Interviewer: The target is a ubiquitin-like domain-containing protein from Sapindales: MMAMVHFAITGGEVIPEIEMPMFATILDLKETIEEILDVDVARQTLNFSNQVLTNDQTIGHLNLGPFAALGLVVTPLAGQPKFNILVKYINEEINIRVKETTLVVDLKRKLERRCGILTEKITLHRLSKEMEDDFPLSAYYVCEGSEVDMTTKIEPR

The starting binder is a nanobody: EVQLVESGGGVVQPGGSLRLSCAASGFLVNKHPMYWYRQAAGIERELIASITRKGNTNYVDSVKGRFTISRDNSENTMYLQMNSLRAEDTGLYYCAARIFNRRLVKFIDYWGQGTLVTVSS

How does it sit?

Designer: Its CDR2 and CDR3 loops meet an acidic target helix carrying Asp28, Glu31, Glu34 and Glu35, while CDR2 and framework residues cover target Phe23. Numbering is sequential along each chain, not an antibody scheme. Every structure and effect on binding here is computed, not measured.

Interviewer: What does the binder swap p.Phe107Leu do?

Designer: Phe107 in CDR3 rests against target Thr32, Glu35 and Ile36. The prediction hardly moves. Leucine keeps target Ile36 and reaches Ile18, perhaps offsetting the lost packing. The start remains the parent, the best design so far.

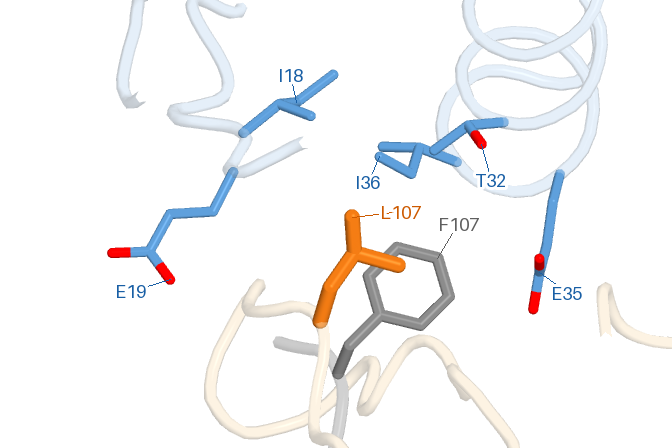
The swap p.Phe107Leu, old side chain gray and new orange, with target residues including Ile18 and Ile36 in blue. Dashes in these pictures mark polar contacts in a single prediction; only those that persist from model to model count as bonds in the text.

Interviewer: And p.Tyr35Met with p.Arg53His?

Designer: Tyr35 in CDR1 grazes target Pro21; Arg53 in CDR2 pairs with target Glu34 and touches Glu35. The design comes out behind in the prediction, with no reliable pose. Losing a positive charge beside the acidic helix may contribute.

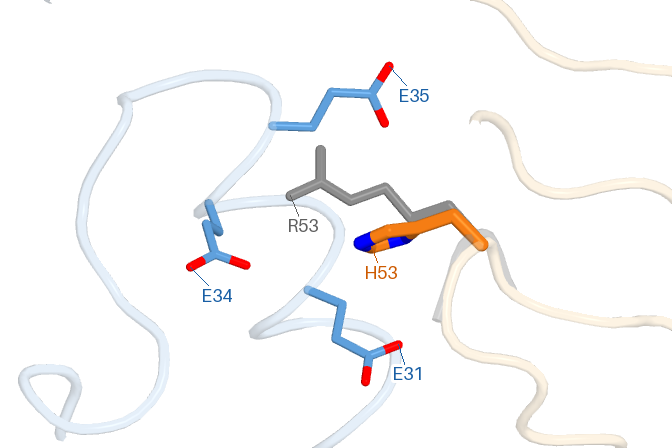
The swap p.Arg53His near target Glu31, Glu34 and Glu35.

Interviewer: What about p.Asp109Tyr?

Designer: Asp109 in CDR3 has no lasting target contact. The modelled interface improves, making this the parent. Tyrosine only brushes target Met4, but binder Arg98 switches from target Glu19 to Thr32 and Glu35. Removing a negative charge may free that arginine to engage the helix.

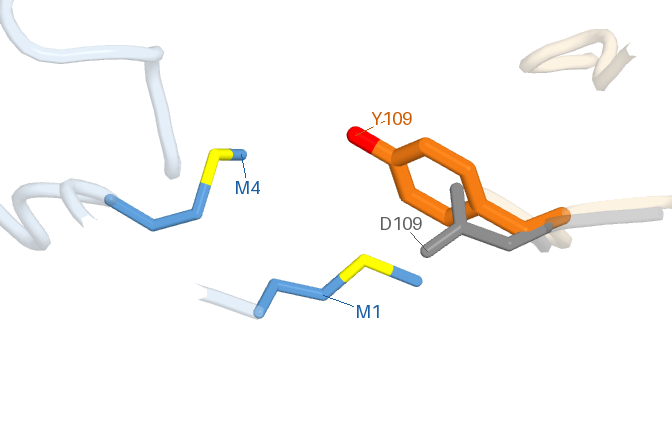
The swap p.Asp109Tyr near target Met1 and Met4.

Interviewer: How about p.Ser50Thr with p.Arg102Leu?

Designer: Ser50 in CDR2 touches target Phe23. Arg102 in CDR3 bonds to the target's Glu35 backbone and pairs with Asp38, though near Arg126. The swaps are predicted to weaken binding. The pose is uncertain, so the missing salt bridge is only a possible cause.

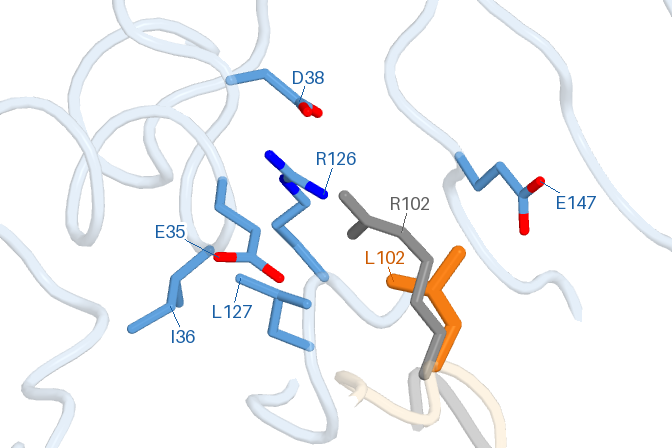
The swap p.Arg102Leu near target Glu35, Asp38 and Arg126.

Interviewer: And p.Leu28Ala?

Designer: Leu28 in CDR1 makes no consistent target contact. The design is level by the score, and the parent stays. Alanine makes none either, suggesting this position lies outside the interface.

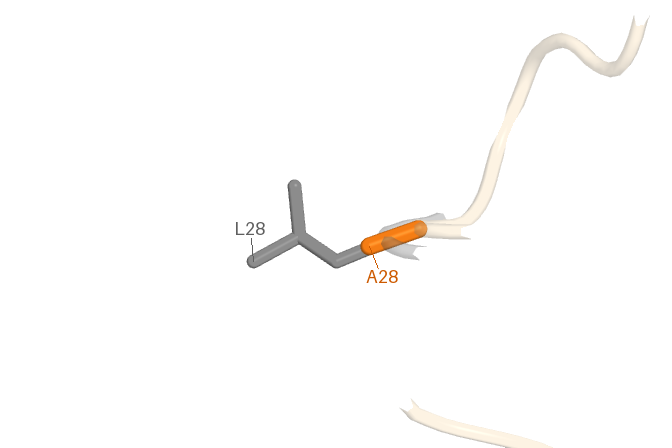
The swap p.Leu28Ala, with no target residue close enough to draw.

Interviewer: What of p.Lys54Tyr with p.Asn58Tyr?

Designer: In CDR2, Lys54 touches target Glu31 and pairs with Glu34; Asn58 touches target Phe23 and hydrogen-bonds to Asp28. Predicted binding is similar, so neither is kept. The tyrosines retain those partners and add target Val41, but binder Leu47, Ser50 and Thr52 lose packing, possibly cancelling the gain.

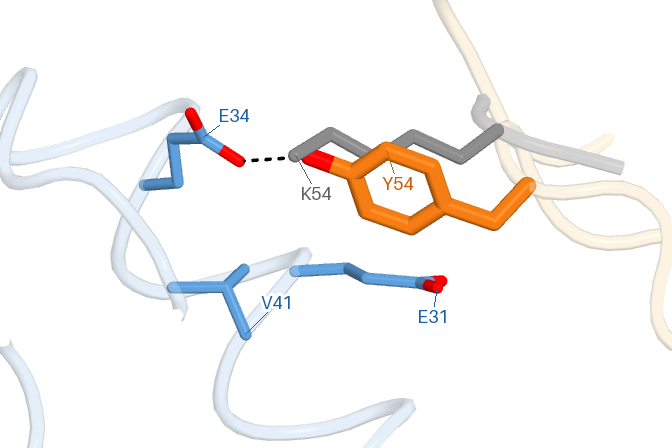
The swap p.Lys54Tyr near target Glu31, Glu34 and Val41.

Interviewer: And p.Tyr59Lys with p.Val105Leu?

Designer: Tyr59 in CDR2 skims target Phe23, and Val105 in CDR3 leans on target Leu127. The prediction is essentially unchanged, as is the parent. Both contacts persist, so leucine's extra carbon apparently adds little.

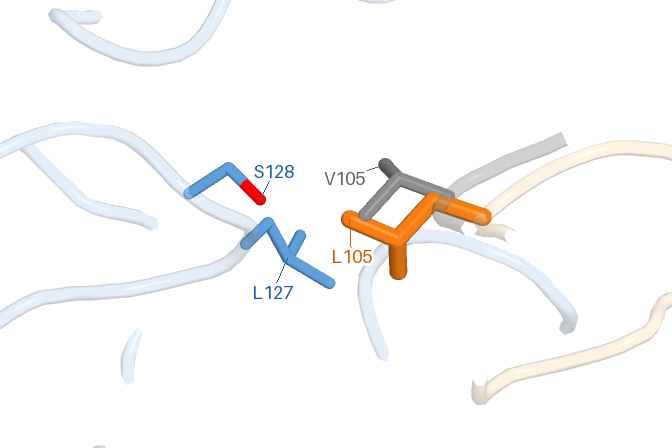
The swap p.Val105Leu near target Leu127 and Ser128.

Interviewer: What happens with p.Pro33Val and p.Phe100Arg?

Designer: Pro33 in CDR1 grazes target Glu35; Phe100 in CDR3 lies against target Glu35 and Ile36. The design is far superior by the score and becomes the parent. Val33 has no steady contact, while Arg100 keeps the packing and hydrogen-bonds to both residues' backbones. Binder Arg53 shifts its salt bridge to target Glu35, and binder Arg103 bonds to target Ser128. New bonds or a loop relieved of proline could explain it; neither swap is isolated.

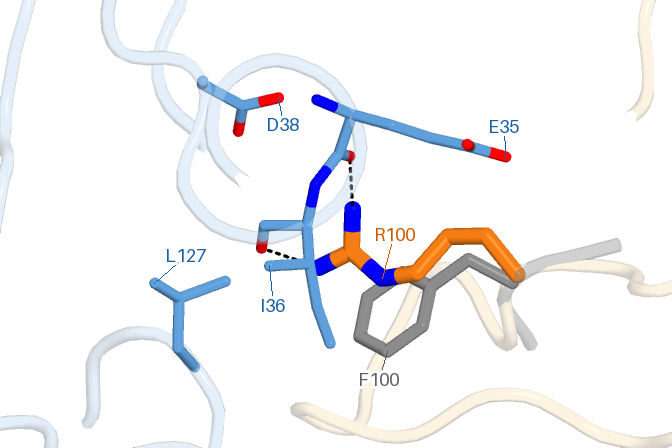
The swap p.Phe100Arg near target Glu35, Ile36 and Asp38.

Interviewer: And p.Asn56Tyr with p.Arg100Glu?

Designer: Asn56 in CDR2 lightly touches target Asp28 and Glu31, and Arg100 holds those backbone bonds. The modelled interface deteriorates. Tyr56 only skims target Glu31, while Glu100 loses the bonds and sits near target Glu35, suggesting charge repulsion.

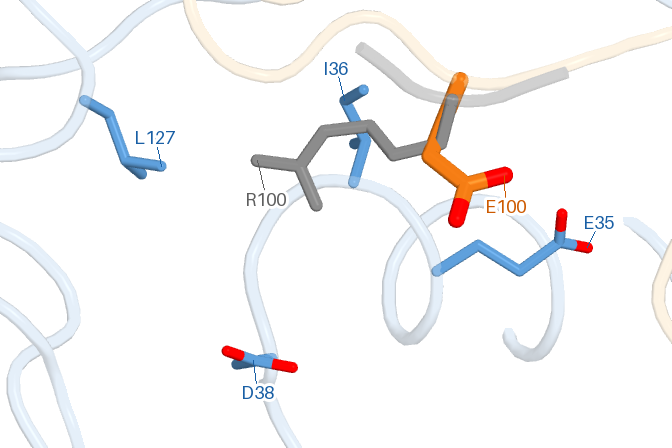
The swap p.Arg100Glu near target Glu35, Ile36 and Asp38.

Interviewer: How do p.Tyr59Thr and p.Leu104Phe fare?

Designer: Tyr59 brushes target Phe23, and Leu104 in CDR3 brushes target Ser128. The design ties in the prediction and is set aside. Thr59 stays marginal, and Phe104 sits more closely against that serine, probably a poor partner for a ring.

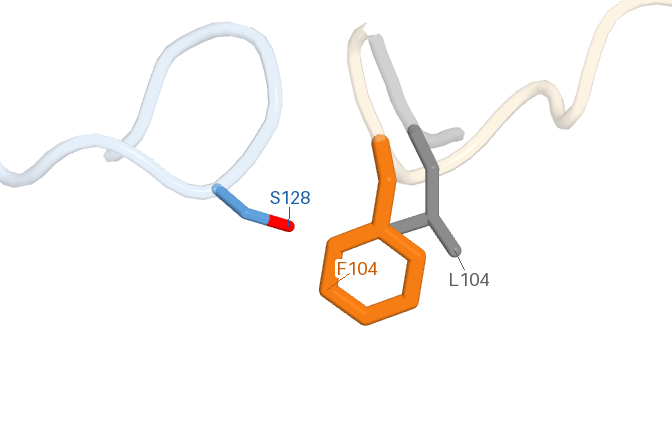
The swap p.Leu104Phe near target Ser128.

Interviewer: And p.Tyr59Trp with p.Leu104Val?

Designer: The parent has the same two glancing contacts. Predicted binding again holds steady, and the parent stays. Both replacements touch just as lightly, suggesting tolerant edge positions.

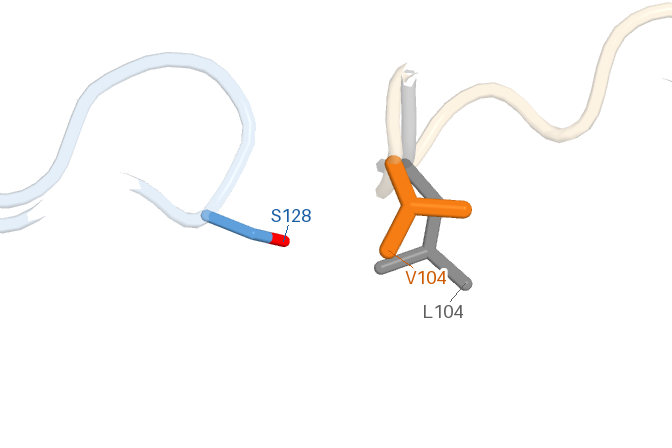
The swap p.Leu104Val near target Ser128.

Interviewer: What does p.Tyr109Glu do?

Designer: Tyr109 just reaches target Met4 and Glu19. The swap is predicted to destabilize the complex greatly. Glutamate still grazes target Met4, but binder Arg98 loses its packing on target Thr32 and its salt bridge to Glu35. Like the original aspartate, an acid here may divert that arginine.

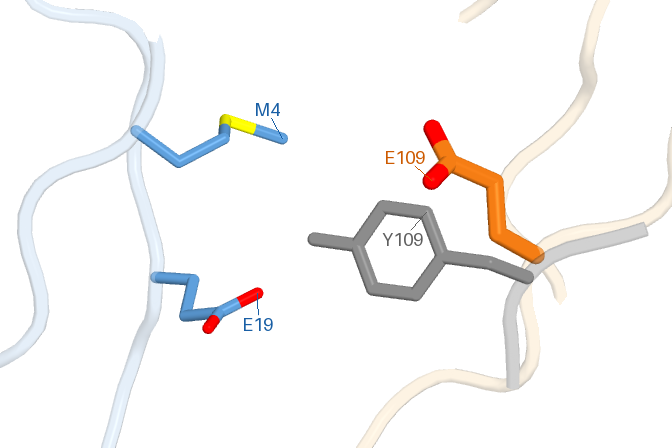
The swap p.Tyr109Glu near target Met4 and Glu19.

Interviewer: And p.Leu28Ala on this parent?

Designer: Binder Leu28 still lacks a steady contact. The modelled interface is about as good, with alanine equally uninvolved, and leucine stays.

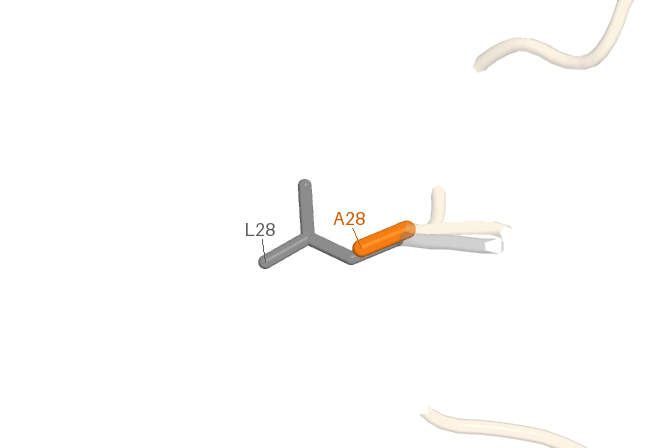
The swap p.Leu28Ala, with no target residue within drawing range.

Interviewer: What about p.Tyr35Phe with p.Lys54Arg?

Designer: Tyr35 skims target Met4 and Pro21; Lys54 rests on target Glu31. The design draws level by the score and is not kept. Phe35 still skims target Pro21, and Arg54 forms salt bridges with target Glu31 and Glu34. The contacts don't explain why these bring no gain.

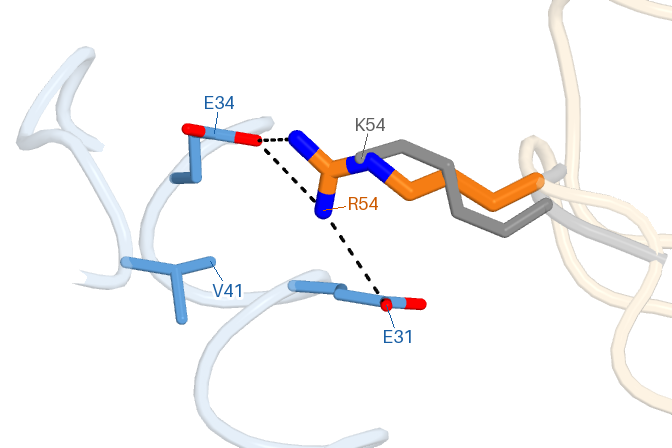
The swap p.Lys54Arg near target Glu31, Glu34 and Val41.

Interviewer: And p.Arg98Lys with p.Phe107Pro?

Designer: Arg98 bonds to target Thr32 and Glu35, and Phe107 covers both plus target Ile36. The design comes out far behind in the prediction, without a dependable pose. Lysine offers fewer hydrogen bonds and proline may distort CDR3, but their effects can't be separated.

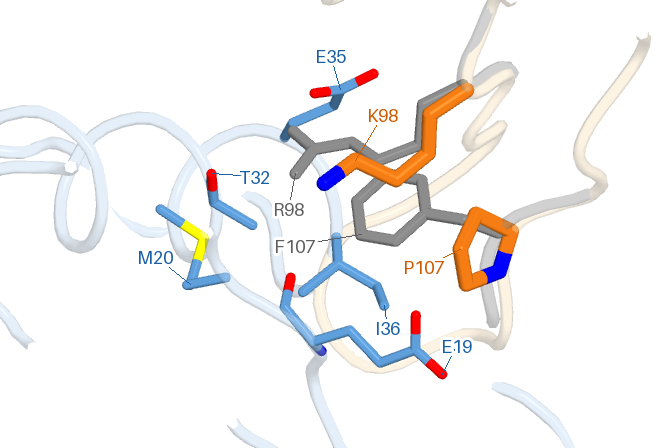
The swaps p.Arg98Lys and p.Phe107Pro, laid onto the parent's pose, near target Thr32, Glu35 and Ile36.

Interviewer: How about p.Ser50Asn with p.Arg100His?

Designer: Ser50 touches target Phe23; Arg100 bonds to the backbone of target Glu35 and Ile36. Predicted binding is much the same, so the parent stands. Both replacements keep the packing, and His100 keeps the bond to target Glu35, suggesting arginine is dispensable here.

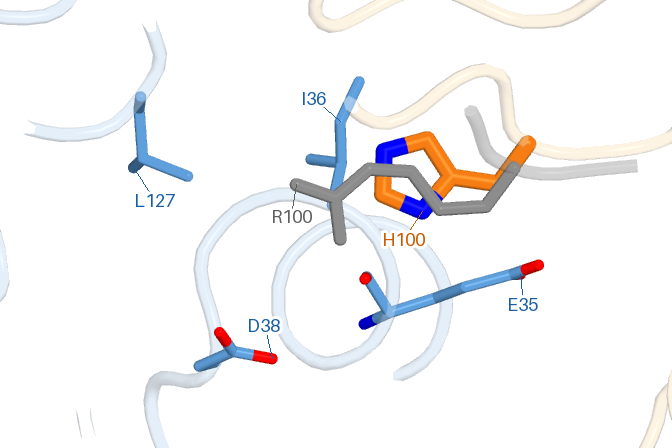
The swap p.Arg100His near target Glu35, Ile36 and Asp38.

Interviewer: And p.Thr52His with p.Arg100Phe?

Designer: Thr52 in CDR2 grazes target Asp28 and Glu31, while Arg100 has its backbone bonds. Together the swaps are predicted to strengthen binding, giving a new parent. His52 settles against target Asp28, and the restored Phe100 against target Ile36. Binder Asn56 gains a hydrogen bond to target Glu31, and binder Arg102 a salt bridge to target Asp38. A closer CDR2 fit may help, though neither swap earns sole credit.

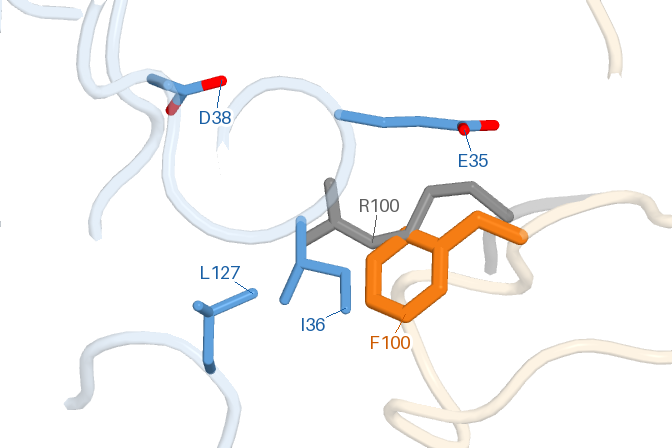
The swap p.Arg100Phe near target Glu35, Ile36 and Asp38.

Interviewer: What does p.His52Arg do?

Designer: His52 lies against target Asp28. The modelled interface deteriorates sharply. Arginine forms salt bridges with target Asp28 and Glu31 and a hydrogen bond to Thr32, so the contacts don't explain it. Crowding is one possibility.

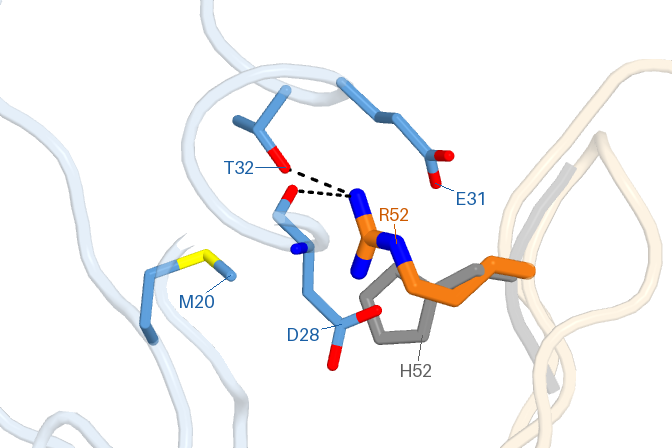
The swap p.His52Arg near target Asp28, Glu31 and Thr32.

Interviewer: Which design is best overall?

Designer: The one carrying p.Pro33Val, p.Thr52His and p.Asp109Tyr, which has a confidently modelled interface and is far ahead of the start in the prediction: EVQLVESGGGVVQPGGSLRLSCAASGFLVNKHVMYWYRQAAGIERELIASIHRKGNTNYVDSVKGRFTISRDNSENTMYLQMNSLRAEDTGLYYCAARIFNRRLVKFIYYWGQGTLVTVSS

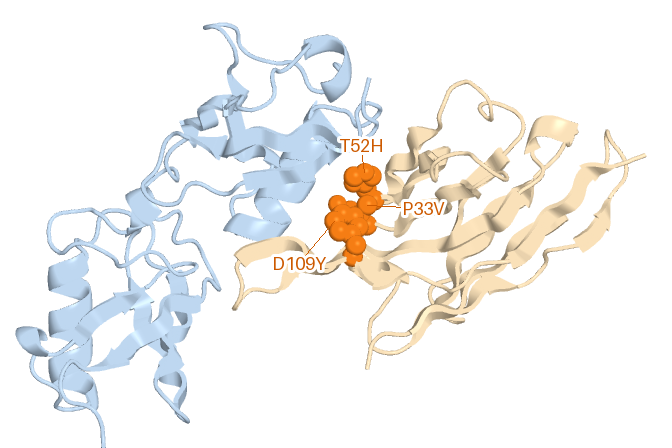
The final complex, target pale blue and binder pale orange, with side chains that differ from the start as orange spheres.

Interviewer: What does this target want from a binder?

Designer: The predictions favor positive and hydrogen-bonding side chains along its acidic helix and adjoining loop: binder Arg53 and Arg98 at target Glu35, Lys54 at target Glu34, Arg102 at target Asp38, and Asn56 and Asn58 at target Asp28. Hydrophobic packing surrounds these, with binder Leu47 and Val60 on target Phe23, Phe100 and Phe107 on target Ile36, and Val105 on target Leu127.

On the binder, they favor tyrosine at 109 with valine at 33 and histidine at 52, while 28, 59 and 104 seem tolerant. They disfavor an acid at 109, probably one at 100, arginine at 52, and the paired swaps that remove Arg53, Arg98 or Arg102. Even on this acidic surface, extra salt bridges alone don't ensure stronger predicted binding.